Side-chain swaps in a nanobody against a T9SS type A sorting domain

The target is a T9SS type A sorting domain-containing protein from a Balneolaceae bacterium, and the sequence may represent just one domain of it.

Target sequence: MLKFSAGGEFLYAATQGEGVFRYQLREVVTTSTEPSLDVPKQIRLNQNYPNPFNPSTVIRYSLAQAAMVQLEVFDTSGRKVATLVHRHKAAGEHTVTFDASKLSSGIYLYKLNANGHQISRKMTLVK

Starting nanobody: QVQLQESGGGLVQAGGSLRLSCAASGNIFSILFLGWYRQAPGKEREFVAAIFDDGDTDYADSVKGRFTISRDNAKNTVYLQMNSLKPEDTAVYYCASEFAEYWGQGTQVTVSS

The site comprises target strand residues F74, I107, L109, K111, Q118, S120, R121, K122 and T124, and loop residues T76, S77 and G78. Numbering is sequential along each chain and follows no antibody scheme. Every structure here is computed, and every statement about binding comes from a prediction rather than a measurement. Each round alters the working design, the best so far, and is compared with it.

Round 1 makes the CDR2 swaps D54->Q and D56->T. Both aspartates form salt bridges with target K122, and D56 also packs against it. The pair is predicted to be very harmful. The model finds no reliable binding arrangement, plausibly because neutral side chains leave the lysine without its charged partners.

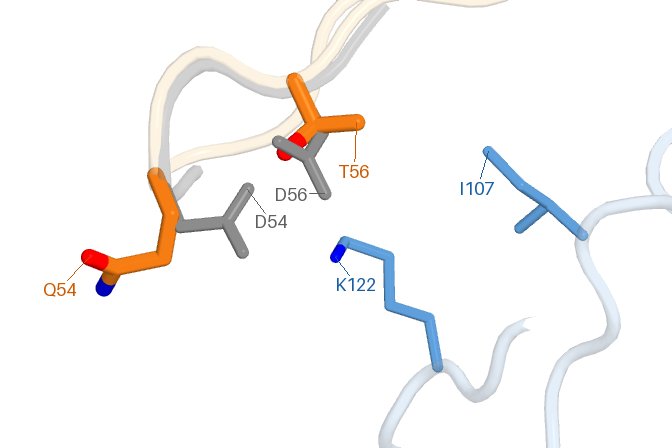
D54->Q and D56->T, overlaid on the earlier pose near target I107 and K122, with old side chains gray, new ones orange and target residues blue. Dashes in these pictures mark polar contacts in a single prediction; a bond that most other predictions lack is treated as absent in the text.

Round 2 combines F33->L in CDR1 with A100->L in CDR3. F33 rests on target L109, while A100 has no steady contact. The variant ranks higher and becomes the working design. L33 keeps the L109 contact, and L100 grazes target S77. A smaller side chain at 33 or a longer reach at 100 could account for the gain.

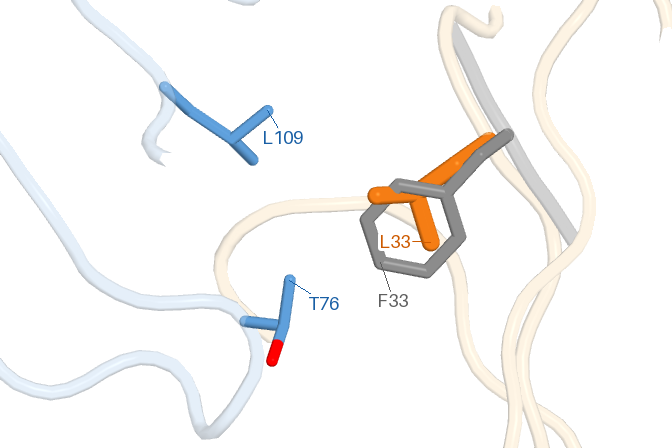
F33->L beside target T76 and L109.

Round 3 tries D54->Y and F99->W. D54 pairs with target K122, and F99, in CDR3, lies against target F74, L109, K111 and S120. By the model, this variant is far less likely to bind. No dependable pose emerges, and either the lost charge or the bulkier ring could be responsible.

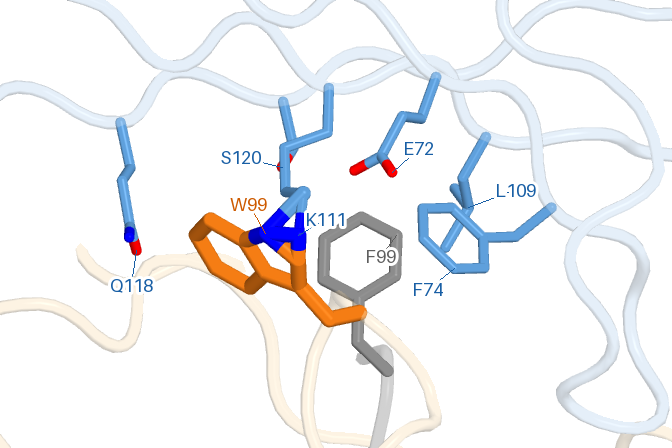
F99->W among target F74, L109, K111 and S120.

Round 4 pairs D56->E, at a salt bridge to target K122, with F99->I, on the patch around target F74 and L109. The swaps are expected to reduce affinity sharply. The binder's placement is uncertain. Since glutamate preserves the charge, suspicion falls more on replacing a flat ring with a smaller, branched side chain.

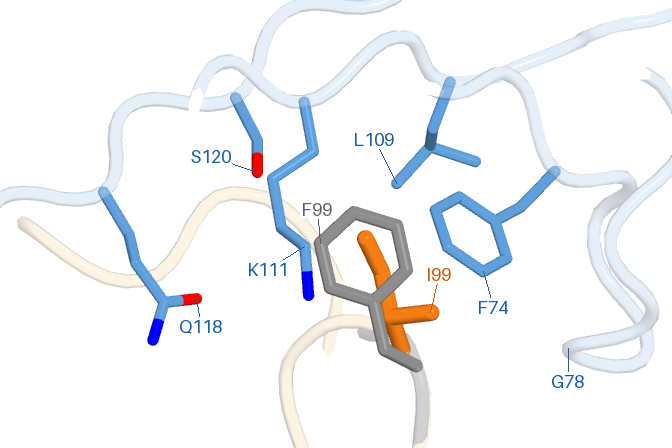
F99->I near target F74, L109, K111 and S120.

Round 5 brings together D54->Q and F99->W, again altering a partner of target K122 and the ring against target F74 and L109. It ranks far lower, without a trustworthy pose. Glutamine does no better than tyrosine alongside W99, but neither swap is tested alone.

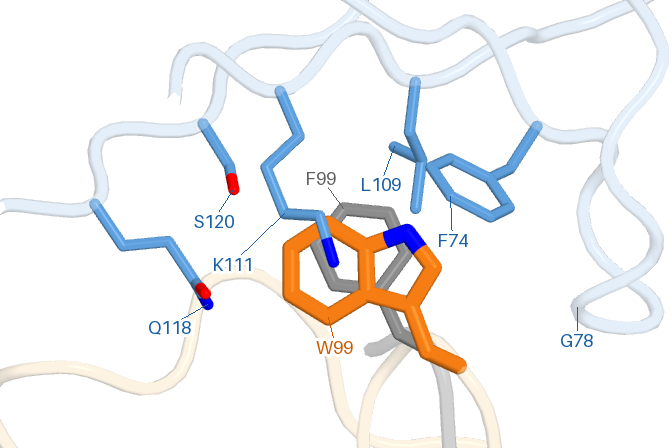
F99->W with target F74, L109, K111 and Q118.

Round 6 makes F52->Y and D58->E in CDR2. F52 packs against target I107, L109 and K122, and in the working design D58 hydrogen-bonds to target T76. Conservative as they look, the swaps are predicted to be very harmful. The model cannot place the binder with confidence. A hydroxyl may fit poorly among nonpolar contacts, or the longer acid may overshoot T76.

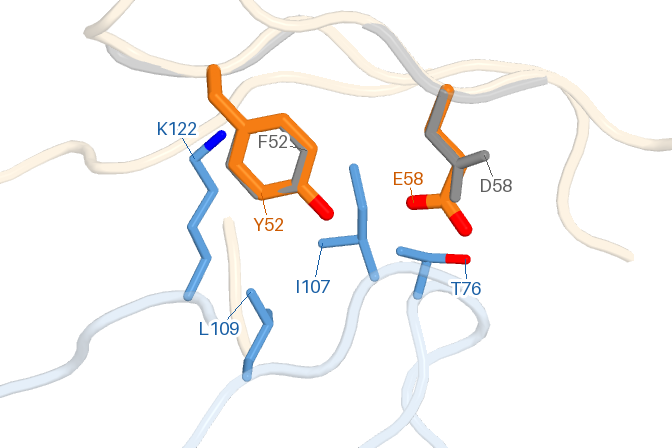
F52->Y and D58->E, overlaid on the earlier pose near target T76, I107, L109 and K122.

Round 7 tests F99->I with E101->L. F99 covers the patch around target F74, and its CDR3 neighbor E101 hydrogen-bonds to target Q118. The design ranks lower. The pose shifts, I99 keeps F74, L109 and K111 but loses S120, and L101 only brushes Q118. Reduced coverage and the missing hydrogen bond may both contribute.

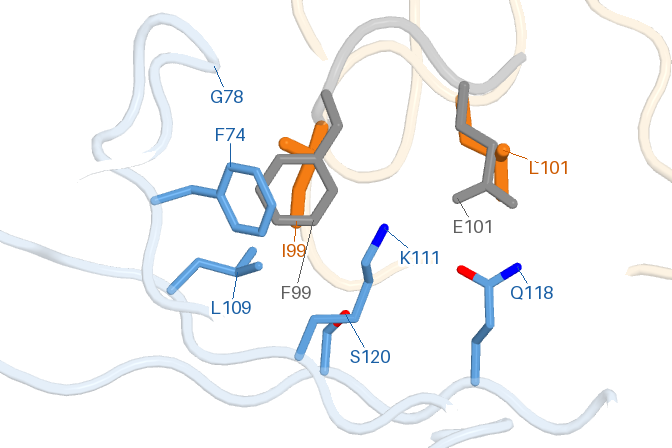
F99->I and E101->L near target F74, L109, K111, Q118 and S120, with the old binder overlaid on the new pose.

Round 8 exchanges acids through D56->E and E101->D, whose original side chains engage target K122 and Q118, respectively. The model makes this variant less likely to bind. E56 keeps the salt bridge and now packs on target I107, whereas D101 scarcely reaches Q118. The shortened side chain at 101 seems the likelier cost.

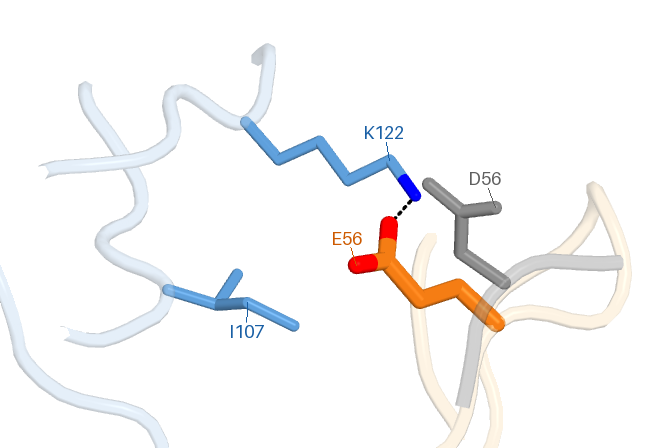
D56->E beside target I107 and K122.

Round 9 combines I31->F, at a CDR1 position with no steady target contact, with D56->E at the bridge to target K122. The pair is expected to enhance affinity and is carried forward. E56 again reaches I107 while holding K122, and F31 makes no lasting contact. The extra methylene may add useful packing, although an indirect effect of F31 is also possible.

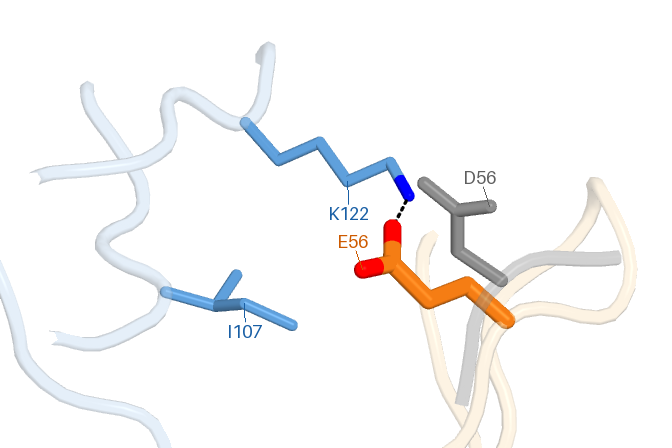
D56->E with target I107 and K122.

Round 10 introduces E56->W and F99->G, replacing the acid on target I107 and K122 and the ring on target F74 and L109. Predicted affinity falls steeply, and no convincing pose remains. Tryptophan cannot form the salt bridge and glycine has no side chain to pack, so either could be the cause.

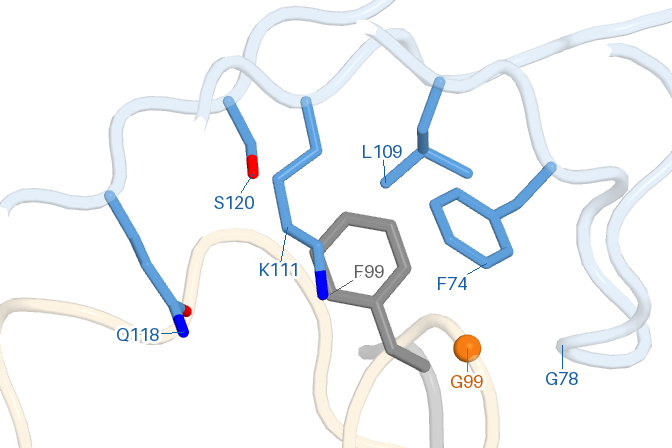
F99->G near target F74, L109, K111 and S120.

Round 11 makes L33->M and D53->H. L33 packs on target L109, while D53, in CDR2, has no steady contact. The swaps are predicted to be helpful, and the working design takes both. M33 only skims target T76 and L109, H53 makes no steady contact, and binder F47 loses its packing on target S77. These contacts do not explain the gain.

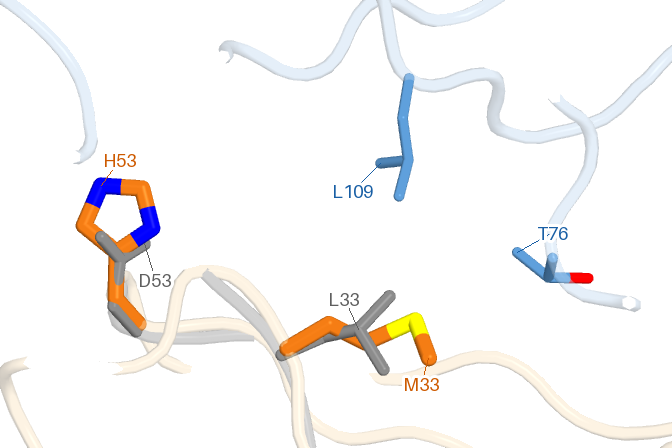
L33->M and D53->H near target T76 and L109, with the old binder overlaid on the new pose.

Round 12 places glutamates through I28->E and F99->E. I28, in CDR1, has no steady contact, while F99 spans target F74, L109, K111 and S120. The result ranks far lower. E28 stays clear of the target, and E99 keeps F74 and hydrogen-bonds to S120 but gives up L109 and K111. A polar bond appears to be poor compensation for the ring's packing.

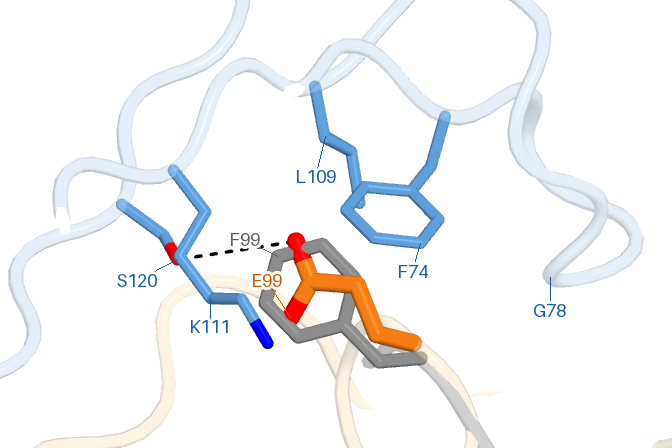
F99->E among target F74, L109, K111 and S120.

Round 13 tries N27->W, at a CDR1 position without steady contact, and F52->M, where the ring now rests on target I107 and K122. A large loss of affinity is predicted. W27 adds no contact and M52 keeps both partners. Binder D58 trades packing on I107 for a hydrogen bond to target T76, while binder M33 and F47 settle against target T76 and S77, respectively. A flexible chain may support this region less well than a ring, though W27 could act indirectly.

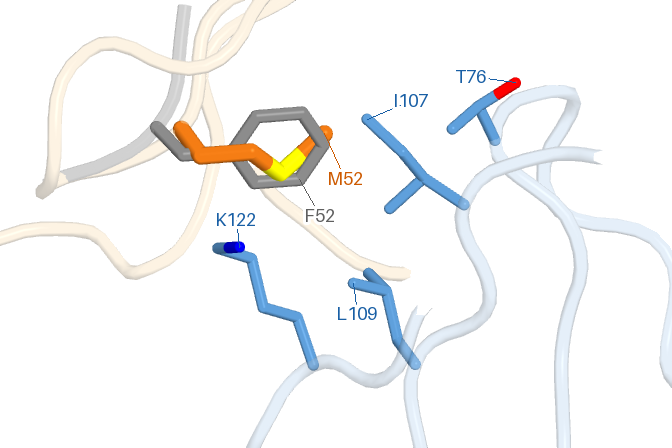
F52->M near target T76, I107, L109 and K122.

Round 14 pairs D58->E with F99->Y. D58 packs on target I107, and F99 occupies its patch around target F74 and L109. This design is less likely to bind, by the model. Yet both residues keep their contacts, E58 adds a hydrogen bond to the I107 backbone, and Y99 adds one to target S120. The contacts leave the decline unexplained, although burying polar groups can cost more than their bonds return.

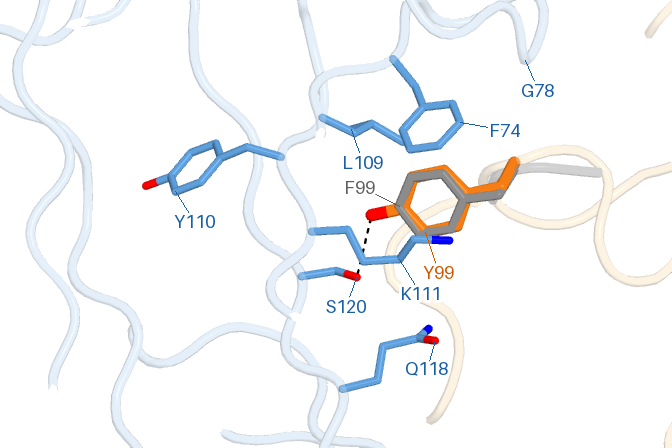
F99->Y among target F74, L109, K111 and S120.

Round 15 shrinks neighboring CDR1 residues with F31->V and L32->V. F31 has no steady contact, whereas L32 lies against target L109, S120 and R121. The change is predicted to be very harmful. V32 retains only S120, V31 contacts nothing steadily, and the pose shifts, with binder E56 gaining packing on target K122. Valine is probably too short to cover leucine's footprint.

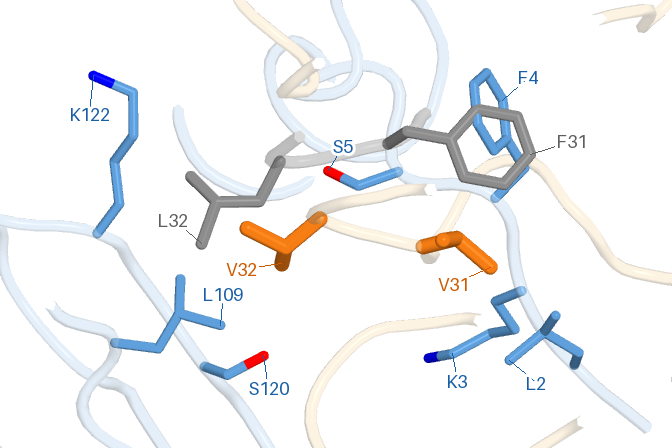
L32->V and F31->V near target L109, S120 and K122.

Round 16 makes L100->A and Y102->F in CDR3. L100 by now packs on target G78, and Y102 has no steady contact. The variant ranks lower. Neither new residue holds a contact, suggesting that leucine's reach to the target loop is useful, though the lost hydroxyl at 102 may also matter.

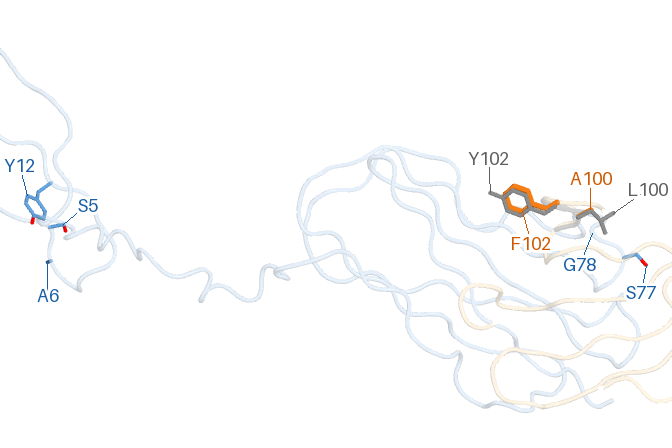
L100->A and Y102->F near target S77 and G78.

Round 17 tests F52->L and E98->D. F52 sits on target I107 and K122, and E98, in CDR3, lightly touches target L109. Affinity is expected to drop greatly. L52 keeps both partners, D98 loses contact, and the pose shifts, with binder M33 packing on target T76. As with methionine, the same partners may be less well served without the ring, but E98->D could share the blame.

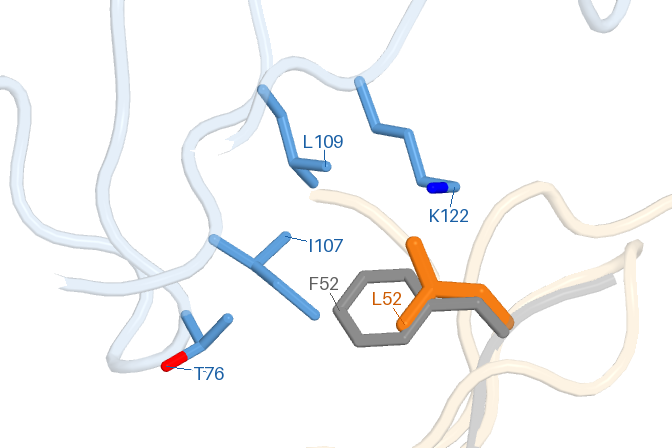
F52->L near target T76, I107, L109 and K122.

Round 18 restores starting residues with M33->F and E56->D. M33 skims target T76 and L109, and E56 engages target I107 and K122. The reversion ranks far lower. The pose shifts, F33 packs on L109, and D56 keeps its K122 bridge but leaves I107. A ring that crowds position 33, the shorter acid, or both may be responsible.

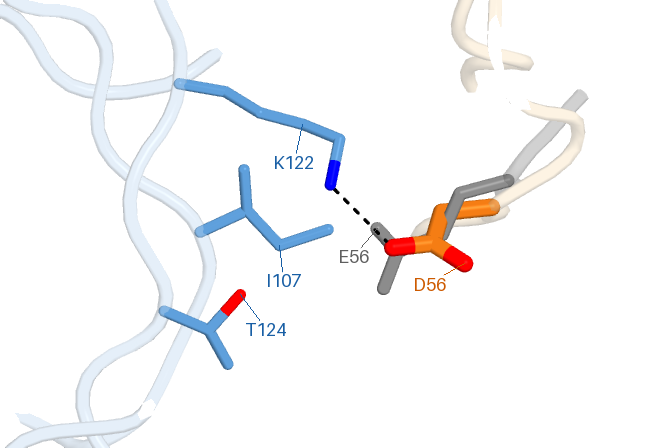
E56->D beside target I107, K122 and T124.

The best design overall is that of round 11, carrying I31->F, F33->M, D53->H, D56->E and A100->L. It ranks far higher than the start, and its interface is predicted with confidence.

Final nanobody: QVQLQESGGGLVQAGGSLRLSCAASGNIFSFLMLGWYRQAPGKEREFVAAIFHDGETDYADSVKGRFTISRDNAKNTVYLQMNSLKPEDTAVYYCASEFLEYWGQGTQVTVSS

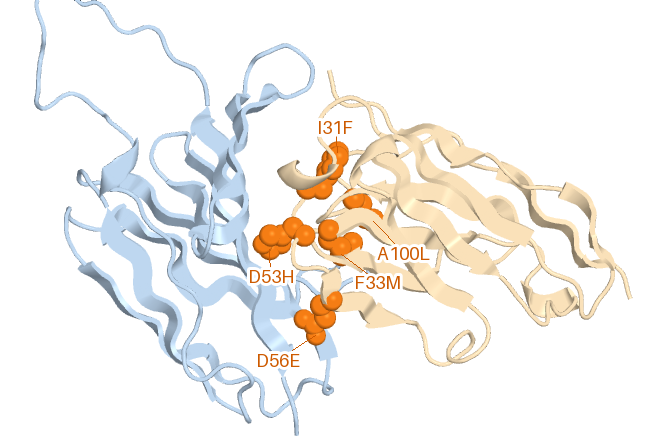
The final complex, with the target pale blue, the binder pale orange and side chains that differ from the start as orange spheres.

Because swaps always come in pairs, preferences at single positions remain inferences. The predictions favor nonpolar coverage of the target's strands: binder F99 on F74, L109, K111 and S120, binder L32 on L109, S120 and R121, and binder F52 on I107 and K122. Every variant replacing one of these residues ranks lower. They also favor acids at binder 54 and 56 around target K122, with glutamate at 56 reaching I107 alongside binder D58. At the target loop, framework Y37 hydrogen-bonds to the T76 backbone and packs on S77, and framework F47 rests on T76, though neither is varied. Leucine appears preferable to alanine at binder 100, against target G78, as does methionine or leucine to phenylalanine at binder 33, and glutamate seems worth keeping at binder 101. The predictions weigh against neutralizing the partners of K122, shortening L32, or changing the rings at 52 and 99, even for an added hydrogen bond.